# A minibinder against 4-hydroxybenzoyl-CoA thioesterase, round by round

The surface that this binder covered on bacterial 4-hydroxybenzoyl-CoA thioesterase combined an exposed strand edge with a neighbouring helix rich in aromatic residues. The strand offered backbone groups for hydrogen bonding, the helix offered a largely nonpolar patch, and charged side chains lay around both.

Target sequence: MKEVILPYTVPYADTDQMSVVYYANYFVYFERLRNELIRSSGRSYREIEASGLRFPVIEAHCEYFKSALYDDRIEIRGRIAVVEGGRFRVDYRVMRGEEVLVTGHTWHLCISHEGRPRRLPPDILKLAAEQA

Starting sequence of the 72-residue minibinder: GLRIIIRLAAPEPSVEAFDAEGRPLPASARRIDDGKLVEVLIDLPDLGNLTMPEVFDLDSNGKVTKVERIRN

Backbone model:
């Protein structure tokens, strides 16, 4: 299986007064990873939206094992792990070296801008097949 | 470890949080801004001796648009 990898150095802005990343900010990391993941299909998410589609999040899961700290060099890694009809799941892990800090996943539905279900586009299906 | 689960597709949004022992933690979710955002509040386990409740907003793309700390 292949993952998309987003290197990231933790800034002060992500951390609380204890230099620990806020739990909510891992969802920001997932979103950033998702943008790069989709771009690896050949189109940015912005381009997909312009074509009339959206991939809203319908569920988000996060499990925290260890904290990321200010100035840590981390990697946000992710892949499309599951496709089920018009929905898909992205799996994530946040790494510091070989150490797994956080894992998670998000479920997405493919819809039109009017909110109607749509089939996943071929480039997303191809990306998912390469990553599963 | 700590687990957070957020459901956005149901008629009402929901959040569940569990500590490292699998015990549920207080958590709630509600729609705000004419349904455009989901506000999530979680009473998270402390880091050492501190309880750190977090409030944050999610949009339909899963973007966090606000993070706040609630004082104990």
């Amino acid at each position: 299986m292949k993952e998309v990898i987003l290197p990231y150095t933790v800034p002060y802005a992500d951390t609380d007064q204890m230099s620990v990343v806020y739990y909510a900010n891992y969802f920001v990391y997932f979103e950033r990873l998702r943008n790069e993941l989709i771009r690896s299909s050949g189109r940015s998410y912005r381009e997909i939206e312009a074509s009339g589609l959206r991939f809203p999040v319908i569920e988000a899961h996060c499990e925290y094992f260890k904290s990321a700290l200010y100035d840590d060099r981390i990697e946000i890694r992710g892949r499309i792990a599951v496709v089920e009809g018009g929905r898909f799941r992205v799996d994530y892990r946040v790494m510091r070296g070989e150490e797994v800090l956080v894992t998670g996943h998000t479920w997405h539905l493919c819809i039109s801008h009017e909110g109607r279900p749509r089939r996943l586009p071929p480039d997303i299906l191809k990306l998912a097949a390469e990553q599963a | 470890g700590l687990r957070i689960i957020i459901r956005l597709a149901a008629p009402e949004p929901s959040v569940e949080a569990f500590d490292a022992e699998g015990r549920p933690l207080p958590a709630s979710a509600r729609r705000i801004d004419d349904g455009k955002l989901v506000e999530v509040l979680i009473d998270l386990p402390d880091l050492g001796n501190l309880t750190m409740p977090e409030v944050f907003d999610l949009d339909s793309n899963g973007k966090v648009t606000k993070v706040e700390r609630i004082r104990n």

All structures and effects on binding described here were inferred by computation, and none was observed in an experiment.

In the starting model, the binder's first strand and its flanking loop residues ran along the target's strand from I58 to Y64. Binder residues L2, I4, I6 and L8 made backbone hydrogen bonds and nonpolar contacts, while the intervening R3, I5 and R7 lay against target E63, H61 and E59. The binder's C-terminal portion covered the region from target Y22 to E31. Each round tested one or two mutations on the running best, which at first was this starting design.

## Round 1: I5M and I6S

Both mutations fell in the binder's first strand. I5 had rested against target H61, while I6 had touched the ring of target F27 and formed a backbone hydrogen bond with A60.

The variant ranked far lower, and the starting design was kept. No reliable placement on the target emerged, so there were no new contacts to inspect. Putting a small, polar serine beside F27 was a plausible cause, although this round alone could not separate the two mutations.

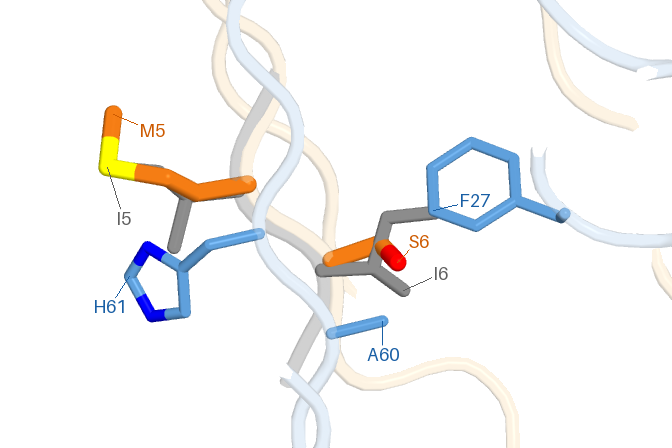
I6S and I5M near target F27, A60 and H61, with old side chains in gray, new ones in orange and target residues in blue. Throughout, dashed lines are the polar contacts of just the one model drawn; only those that persist from model to model count as bonds in the text.

## Round 2: R7F and S60I

Binder R7, in the first strand, had formed a salt bridge with target E59. Binder S60, in a loop, had shared a backbone hydrogen bond with target V57. Both became hydrophobic residues.

The result was a much poorer predicted binder and was discarded. Its position on the target was too uncertain to interpret. Phenylalanine could not have preserved the charge pair, and a branched isoleucine may have distorted the loop, but either change could have been responsible.

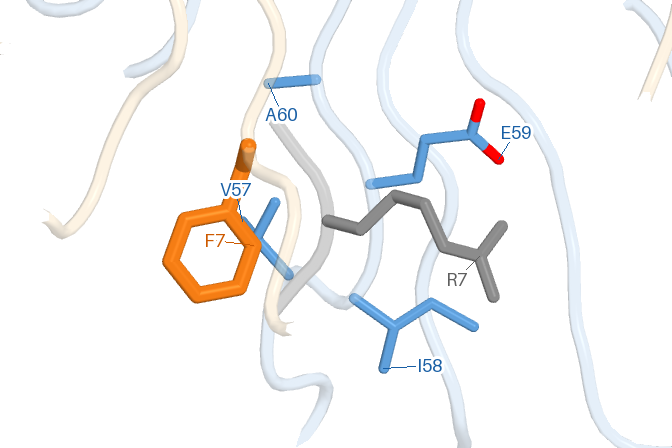
R7F beside target V57, I58, E59 and A60.

## Round 3: L8K and R69S

Just beyond the first strand, binder L8 had nestled against target V57 and I58, with a backbone hydrogen bond to I58. In the binder's last strand, R69 had paired with target D16 and leaned on Y22.

The modelled interface deteriorated, and neither mutation was kept. K8 retained its interactions with I58 but no longer touched V57. S69 lost the salt bridge and only grazed Y22, and binder V67 also lost contact with that tyrosine. Thinner packing at either site, or the missing charge pair, could have explained the decline.

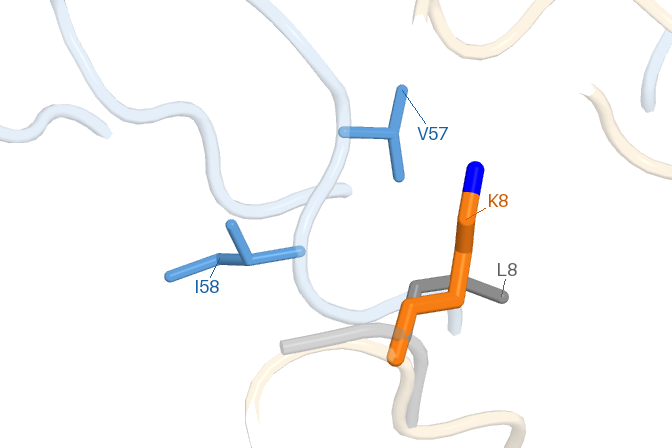
L8K beside target V57 and I58.

## Round 4: I5M

This time methionine alone replaced binder I5, the first-strand residue that had lain against target H61.

The ranking was essentially unchanged, so the starting design remained the running best. M5 contacted H61 as isoleucine had, suggesting that this position could accept nonpolar side chains of different shapes. The result also pointed to I6S as the likely source of the large loss in round 1.

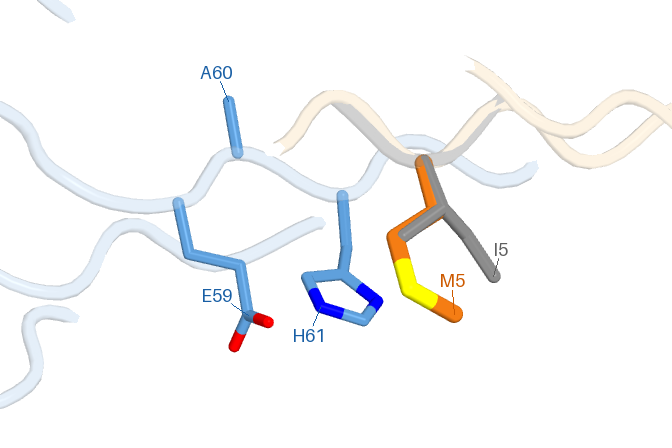
I5M with target E59, A60 and H61.

## Round 5: I4F

Binder I4, also in the first strand, had touched target Y64 and made a backbone hydrogen bond with C62. The mutation put an aromatic ring in its place.

Predicted binding held about level, and the mutation was not adopted. F4 kept both interactions and also reached target Y23, while elsewhere the hydrogen bond between binder N61 and target Y45 disappeared. There appeared to be room for a larger hydrophobic residue, but filling it brought no net benefit.

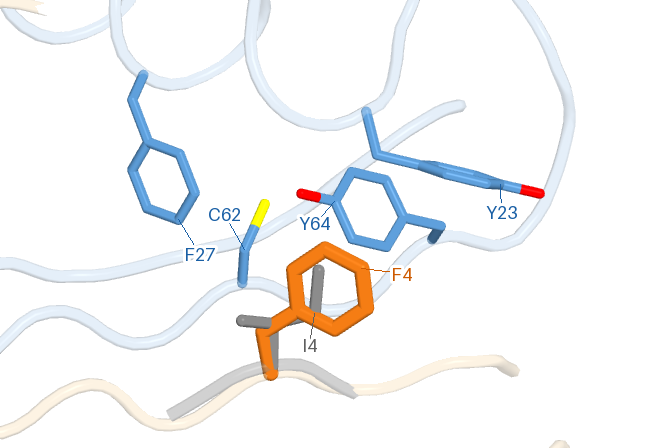
I4F among target Y23, F27, C62 and Y64.

## Round 6: A9G and E39H

Binder A9, in the loop after the first strand, had both touched target I58 and hydrogen-bonded to its backbone. E39, in the binder's fourth strand, had made no consistent contact with the target.

This variant ranked higher and became the running best, carrying both mutations forward. G9 kept the hydrogen bond but gave up the packing, and H39 remained outside the interface. Target F27 gained a contact with binder I4 and lost one with binder F56. A subtle repacking or the removal of a negative charge might have helped, but the contacts gave no clear explanation, and neither mutation could be credited alone.

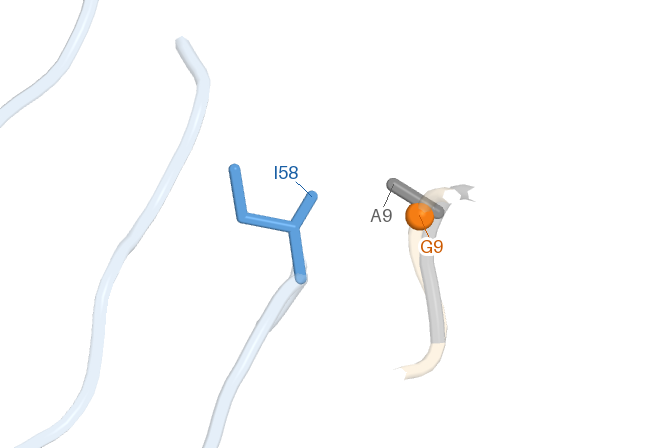
A9G next to target I58.

## Round 7: G1R

The binder's N-terminal glycine had used its backbone to hydrogen-bond with target E63. Arginine added a long, positively charged side chain there.

The design ranked lower and was set aside. R1 formed a salt bridge with E63 and lay against both E63 and target F65, but the binder as a whole shifted. Target Y23 exchanged its contact with binder L2 for contacts with I4, L47 and G48. Binder I4 also left target F27, and binder E54 stopped packing against target Y22. The new charge pair apparently did not compensate for the rearrangement across the aromatic patch.

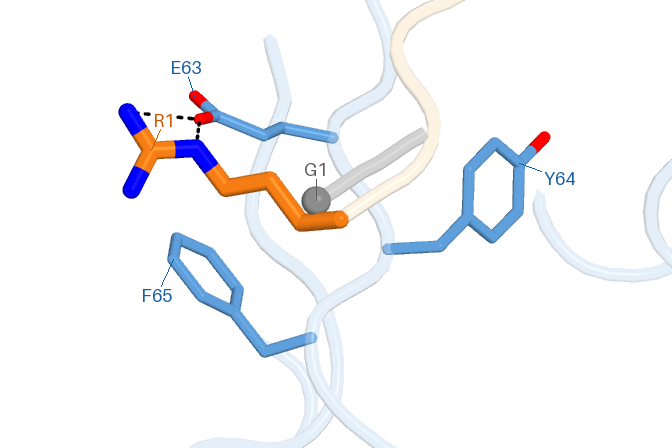
G1R with target E63, Y64 and F65.

## Round 8: G1H

The same terminal glycine, with its backbone hydrogen bond to target E63, was next changed to histidine.

The modelled interface neither improved nor deteriorated appreciably, and glycine stayed. H1 hydrogen-bonded to E63 and touched both E63 and F65, without the shift seen with arginine. Together, the two rounds suggested that extra contacts at this terminus offered little.

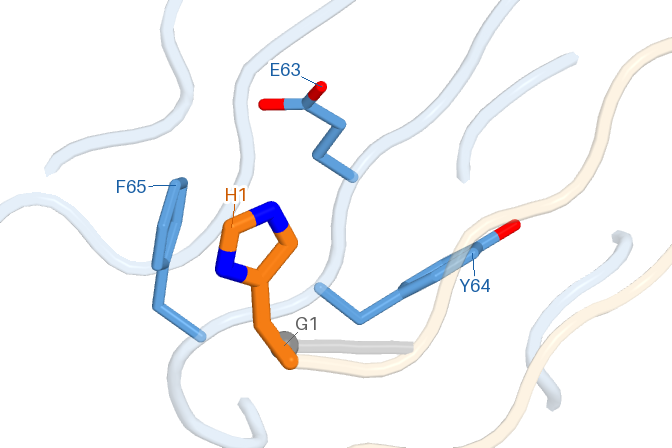
G1H with target E63, Y64 and F65.

## Round 9: L2N and I4G

Binder L2, just before the first strand, had contacted target Y23 and Y64, while I4 had contacted F27 and Y64. Their backbones had been hydrogen-bonded to target Y64 and C62, respectively.

The modelled interface deteriorated sharply, and the pair was rejected. N2 only brushed Y64, G4 scarcely reached C62, and the backbone pairing at both positions was gone, although binder F56 regained contact with target F27. Nonpolar side chains probably helped hold this end of the strand in place, and glycine's flexibility may have loosened it further. The share due to each mutation remained unknown.

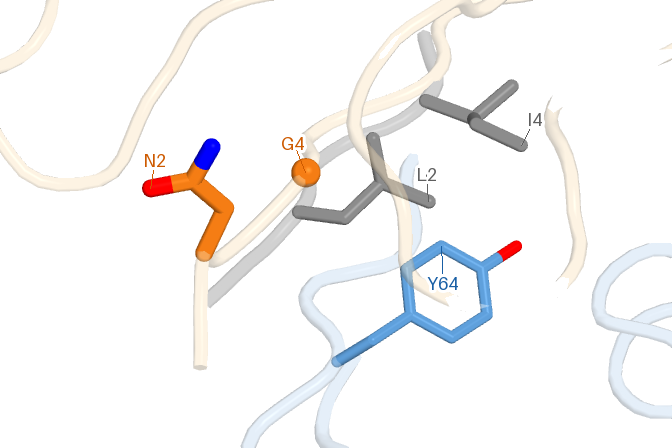
I4G and L2N near target Y64, with the old binder superimposed on the new pose.

## Round 10: N61H

In the running best, binder loop residue N61 had hydrogen-bonded through its backbone to target R34. Histidine replaced its side-chain amide with a ring.

The variant ranked about the same and was not retained. H61 preserved the bond to R34 and added packing against target Y45. A backbone interaction can survive a change of side chain, which may have explained the tolerance.

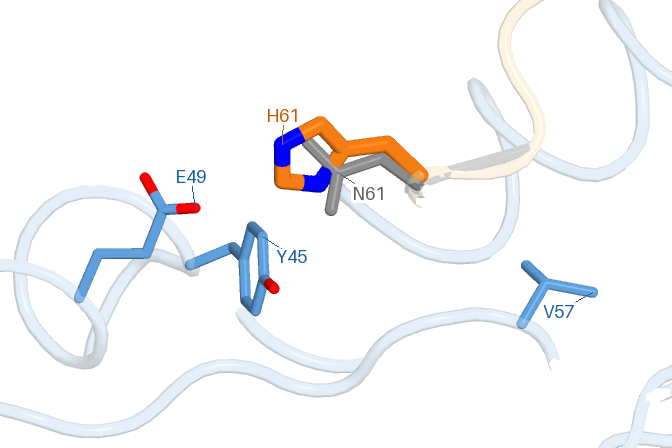
N61H near target Y45, E49 and V57.

## Round 11: I6R

Arginine replaced binder I6, which had sat against target F27 in the middle of the paired strand and shared a backbone hydrogen bond with A60.

This was a far poorer predicted binder, and isoleucine was kept. The model gave no dependable bound arrangement. Because the mutation came alone, the loss could be assigned to position 6. Read alongside I6S, it suggested that the site beside F27 needed a hydrophobic side chain and suited neither a small polar residue nor a long charged one.

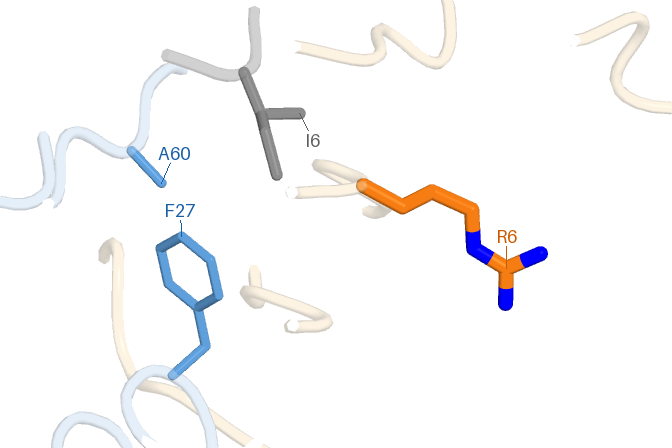
I6R near target F27 and A60, with the variant superimposed on the earlier design's pose.

## Round 12: G9L

Binder G9 had met the target only through a backbone hydrogen bond with I58. The mutation gave this loop position a bulky nonpolar side chain.

There was little change in rank, and G9 remained. L9 kept the hydrogen bond and restored the packing against I58 that alanine had once supplied. The backbone interaction, common to all three residues tried here, seemed to matter more than side-chain size. That also made relief of crowding an unlikely explanation for round 6.

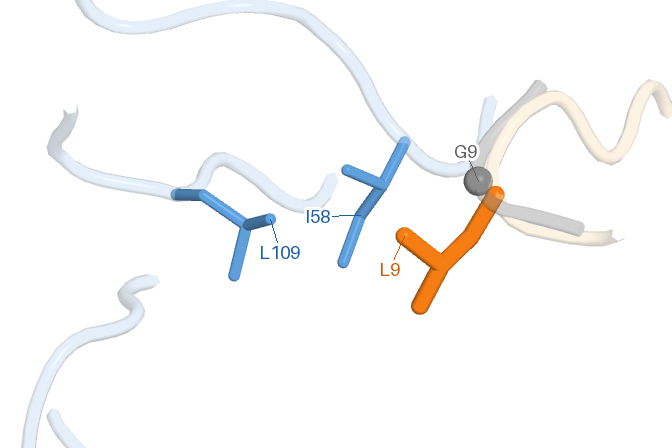
G9L with target I58 and L109.

## Round 13: P53K

P53 lay in the binder's fifth strand and had no lasting contact with the target, although its neighbour E54 did. It was changed to lysine.

The mutation gave a better predicted binder and joined A9G and E39H in the running best. K53 had no lasting target contact either, so direct interactions did not explain the gain. Proline lacks a backbone NH and often fits poorly in strands, so its replacement may have steadied this part of the binder. An effect of the added charge was also possible.

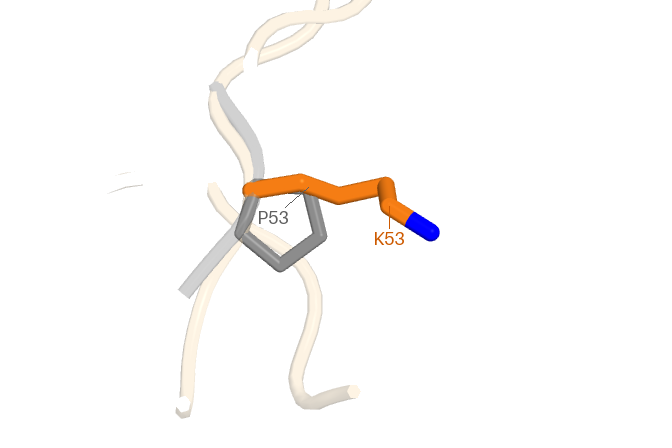
P53K in the binder, with no target residue near enough to be drawn.

## Round 14: I4Q

Binder I4 had packed against target F27 and Y64 while its backbone paired with C62. Glutamine introduced a polar amide among those rings.

The design ranked lower, so I4 stayed. Q4 nevertheless maintained all of these contacts and added a hydrogen bond to Y64, and binder V64 gained contact with target A24. A likely reason was that withdrawing an amide from water cost more than the new bond repaid. This fitted the earlier tolerance of phenylalanine and the decline of the variant containing glycine.

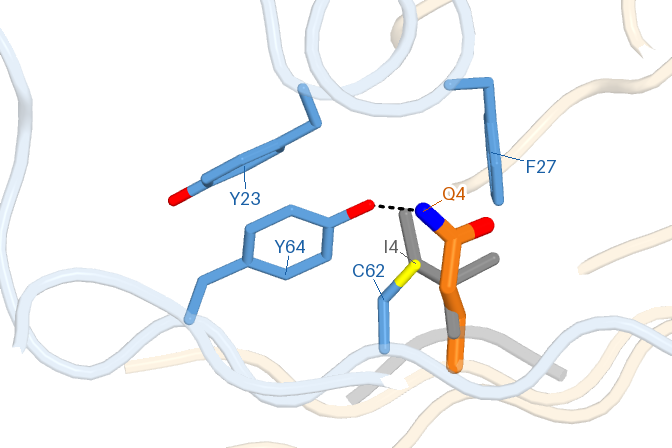
I4Q among target Y23, F27, C62 and Y64.

## Round 15: E54Y and R69F

Binder E54, in the fifth strand, had touched target Y22 and Y23 and hydrogen-bonded to the backbone of Y23 and A24 at the start of the helix. Binder R69 had made the salt bridge with target D16 and rested on Y22. Both charged residues became aromatic.

The modelled interface deteriorated, and the running best stood. Y54 kept the contacts and hydrogen bonds and added packing against A24, whereas F69 lost the salt bridge and hardly met Y22. Binder V64 gained target A24, and binder I4 lost target F27. As in round 3, removing R69 accompanied a decline, but neither round isolated it. Glutamate may also have suited the helix start better, since negative charge is often favorable there.

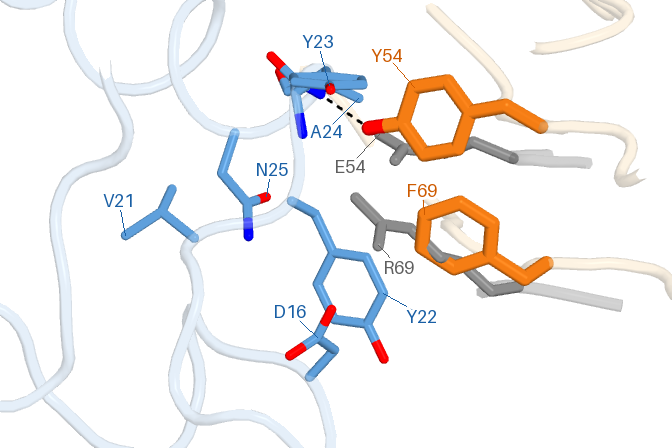
E54Y and R69F near target D16, Y22, Y23 and A24.

## Round 16: L58I

L58, in the binder's fifth strand, had made no persistent contact with the target. Isoleucine kept its size but moved the branch point closer to the backbone.

The variant ranked higher and became the running best. The binder's new I58 also made no persistent target contact, leaving the gain unexplained by the interface contacts. Isoleucine generally favors strands, and it may have better supported the nearby binder loop carrying S60 and N61.

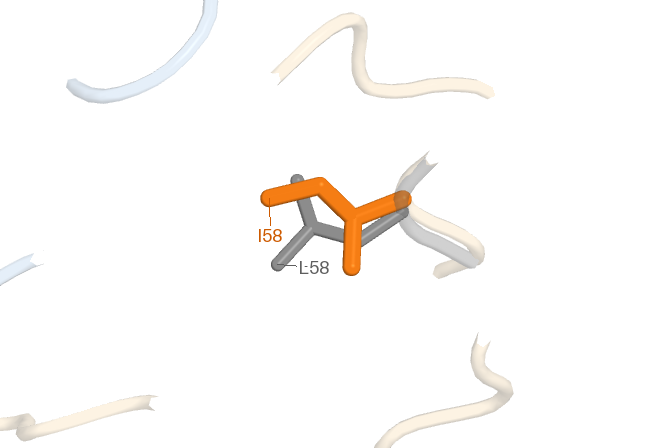
L58I in the binder, with no target residue close enough to show.

## Round 17: N61Q

Binder N61 now had a hydrogen bond to target Y45 as well as its backbone bond to R34. Glutamine lengthened the side chain while keeping the amide.

Predicted binding was much the same, and asparagine was retained. Q61 preserved both bonds and packed against Y45, and binder K63 gained contact with target E31. As with histidine, additional contact around this loop seemed to contribute little.

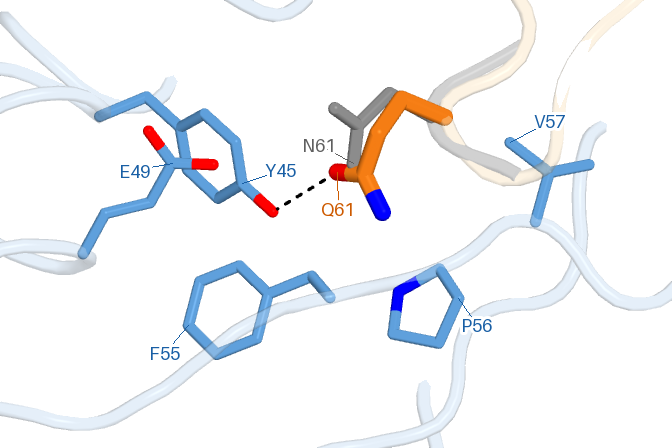
N61Q near target Y45, E49, F55, P56 and V57.

## What the target wanted from a binder

The best design overall came from round 16 and carried A9G, E39H, P53K and L58I. It ranked far higher than the starting design, and its interface was predicted with confidence.

Final sequence: GLRIIIRLGAPEPSVEAFDAEGRPLPASARRIDDGKLVHVLIDLPDLGNLTMKEVFDIDSNGKVTKVERIRN

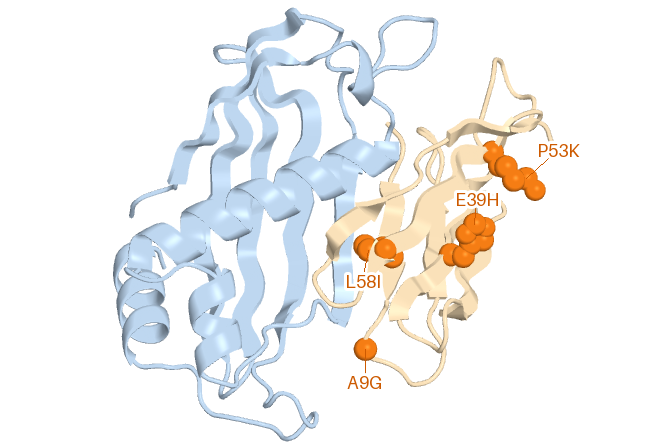
The final complex, with the target in pale blue, the binder in pale orange and side chains that differ from the start as orange spheres.

The predictions favored a binder strand paired with the target's backbone from I58 to Y64, with hydrophobic side chains facing the aromatic patch. The clearest requirements were binder I6 against target F27 and a nonpolar residue, isoleucine or phenylalanine, at binder position 4. Leucines at binder positions 2 and 8 also appeared useful, although that evidence came from double mutations.

Around this core, the favored designs kept binder R7 and R69 paired with target E59 and D16, binder E54 at the start of the target helix, and binder S60 bonded to the backbone of target V57. These too were changed only in pairs. Binder positions 5, 9 and 61 tolerated the alternatives tried, while the gains traceable to single mutations came from lysine and isoleucine in the fifth strand, at positions without steady target contact.

Overall, the predictions favored preserving the core and its flanking salt bridges while adjusting the scaffold behind them. They argued against polar or charged residues at binder positions 4 and 6, against arginine at the N-terminus, and against assuming that an added contact would make a better design.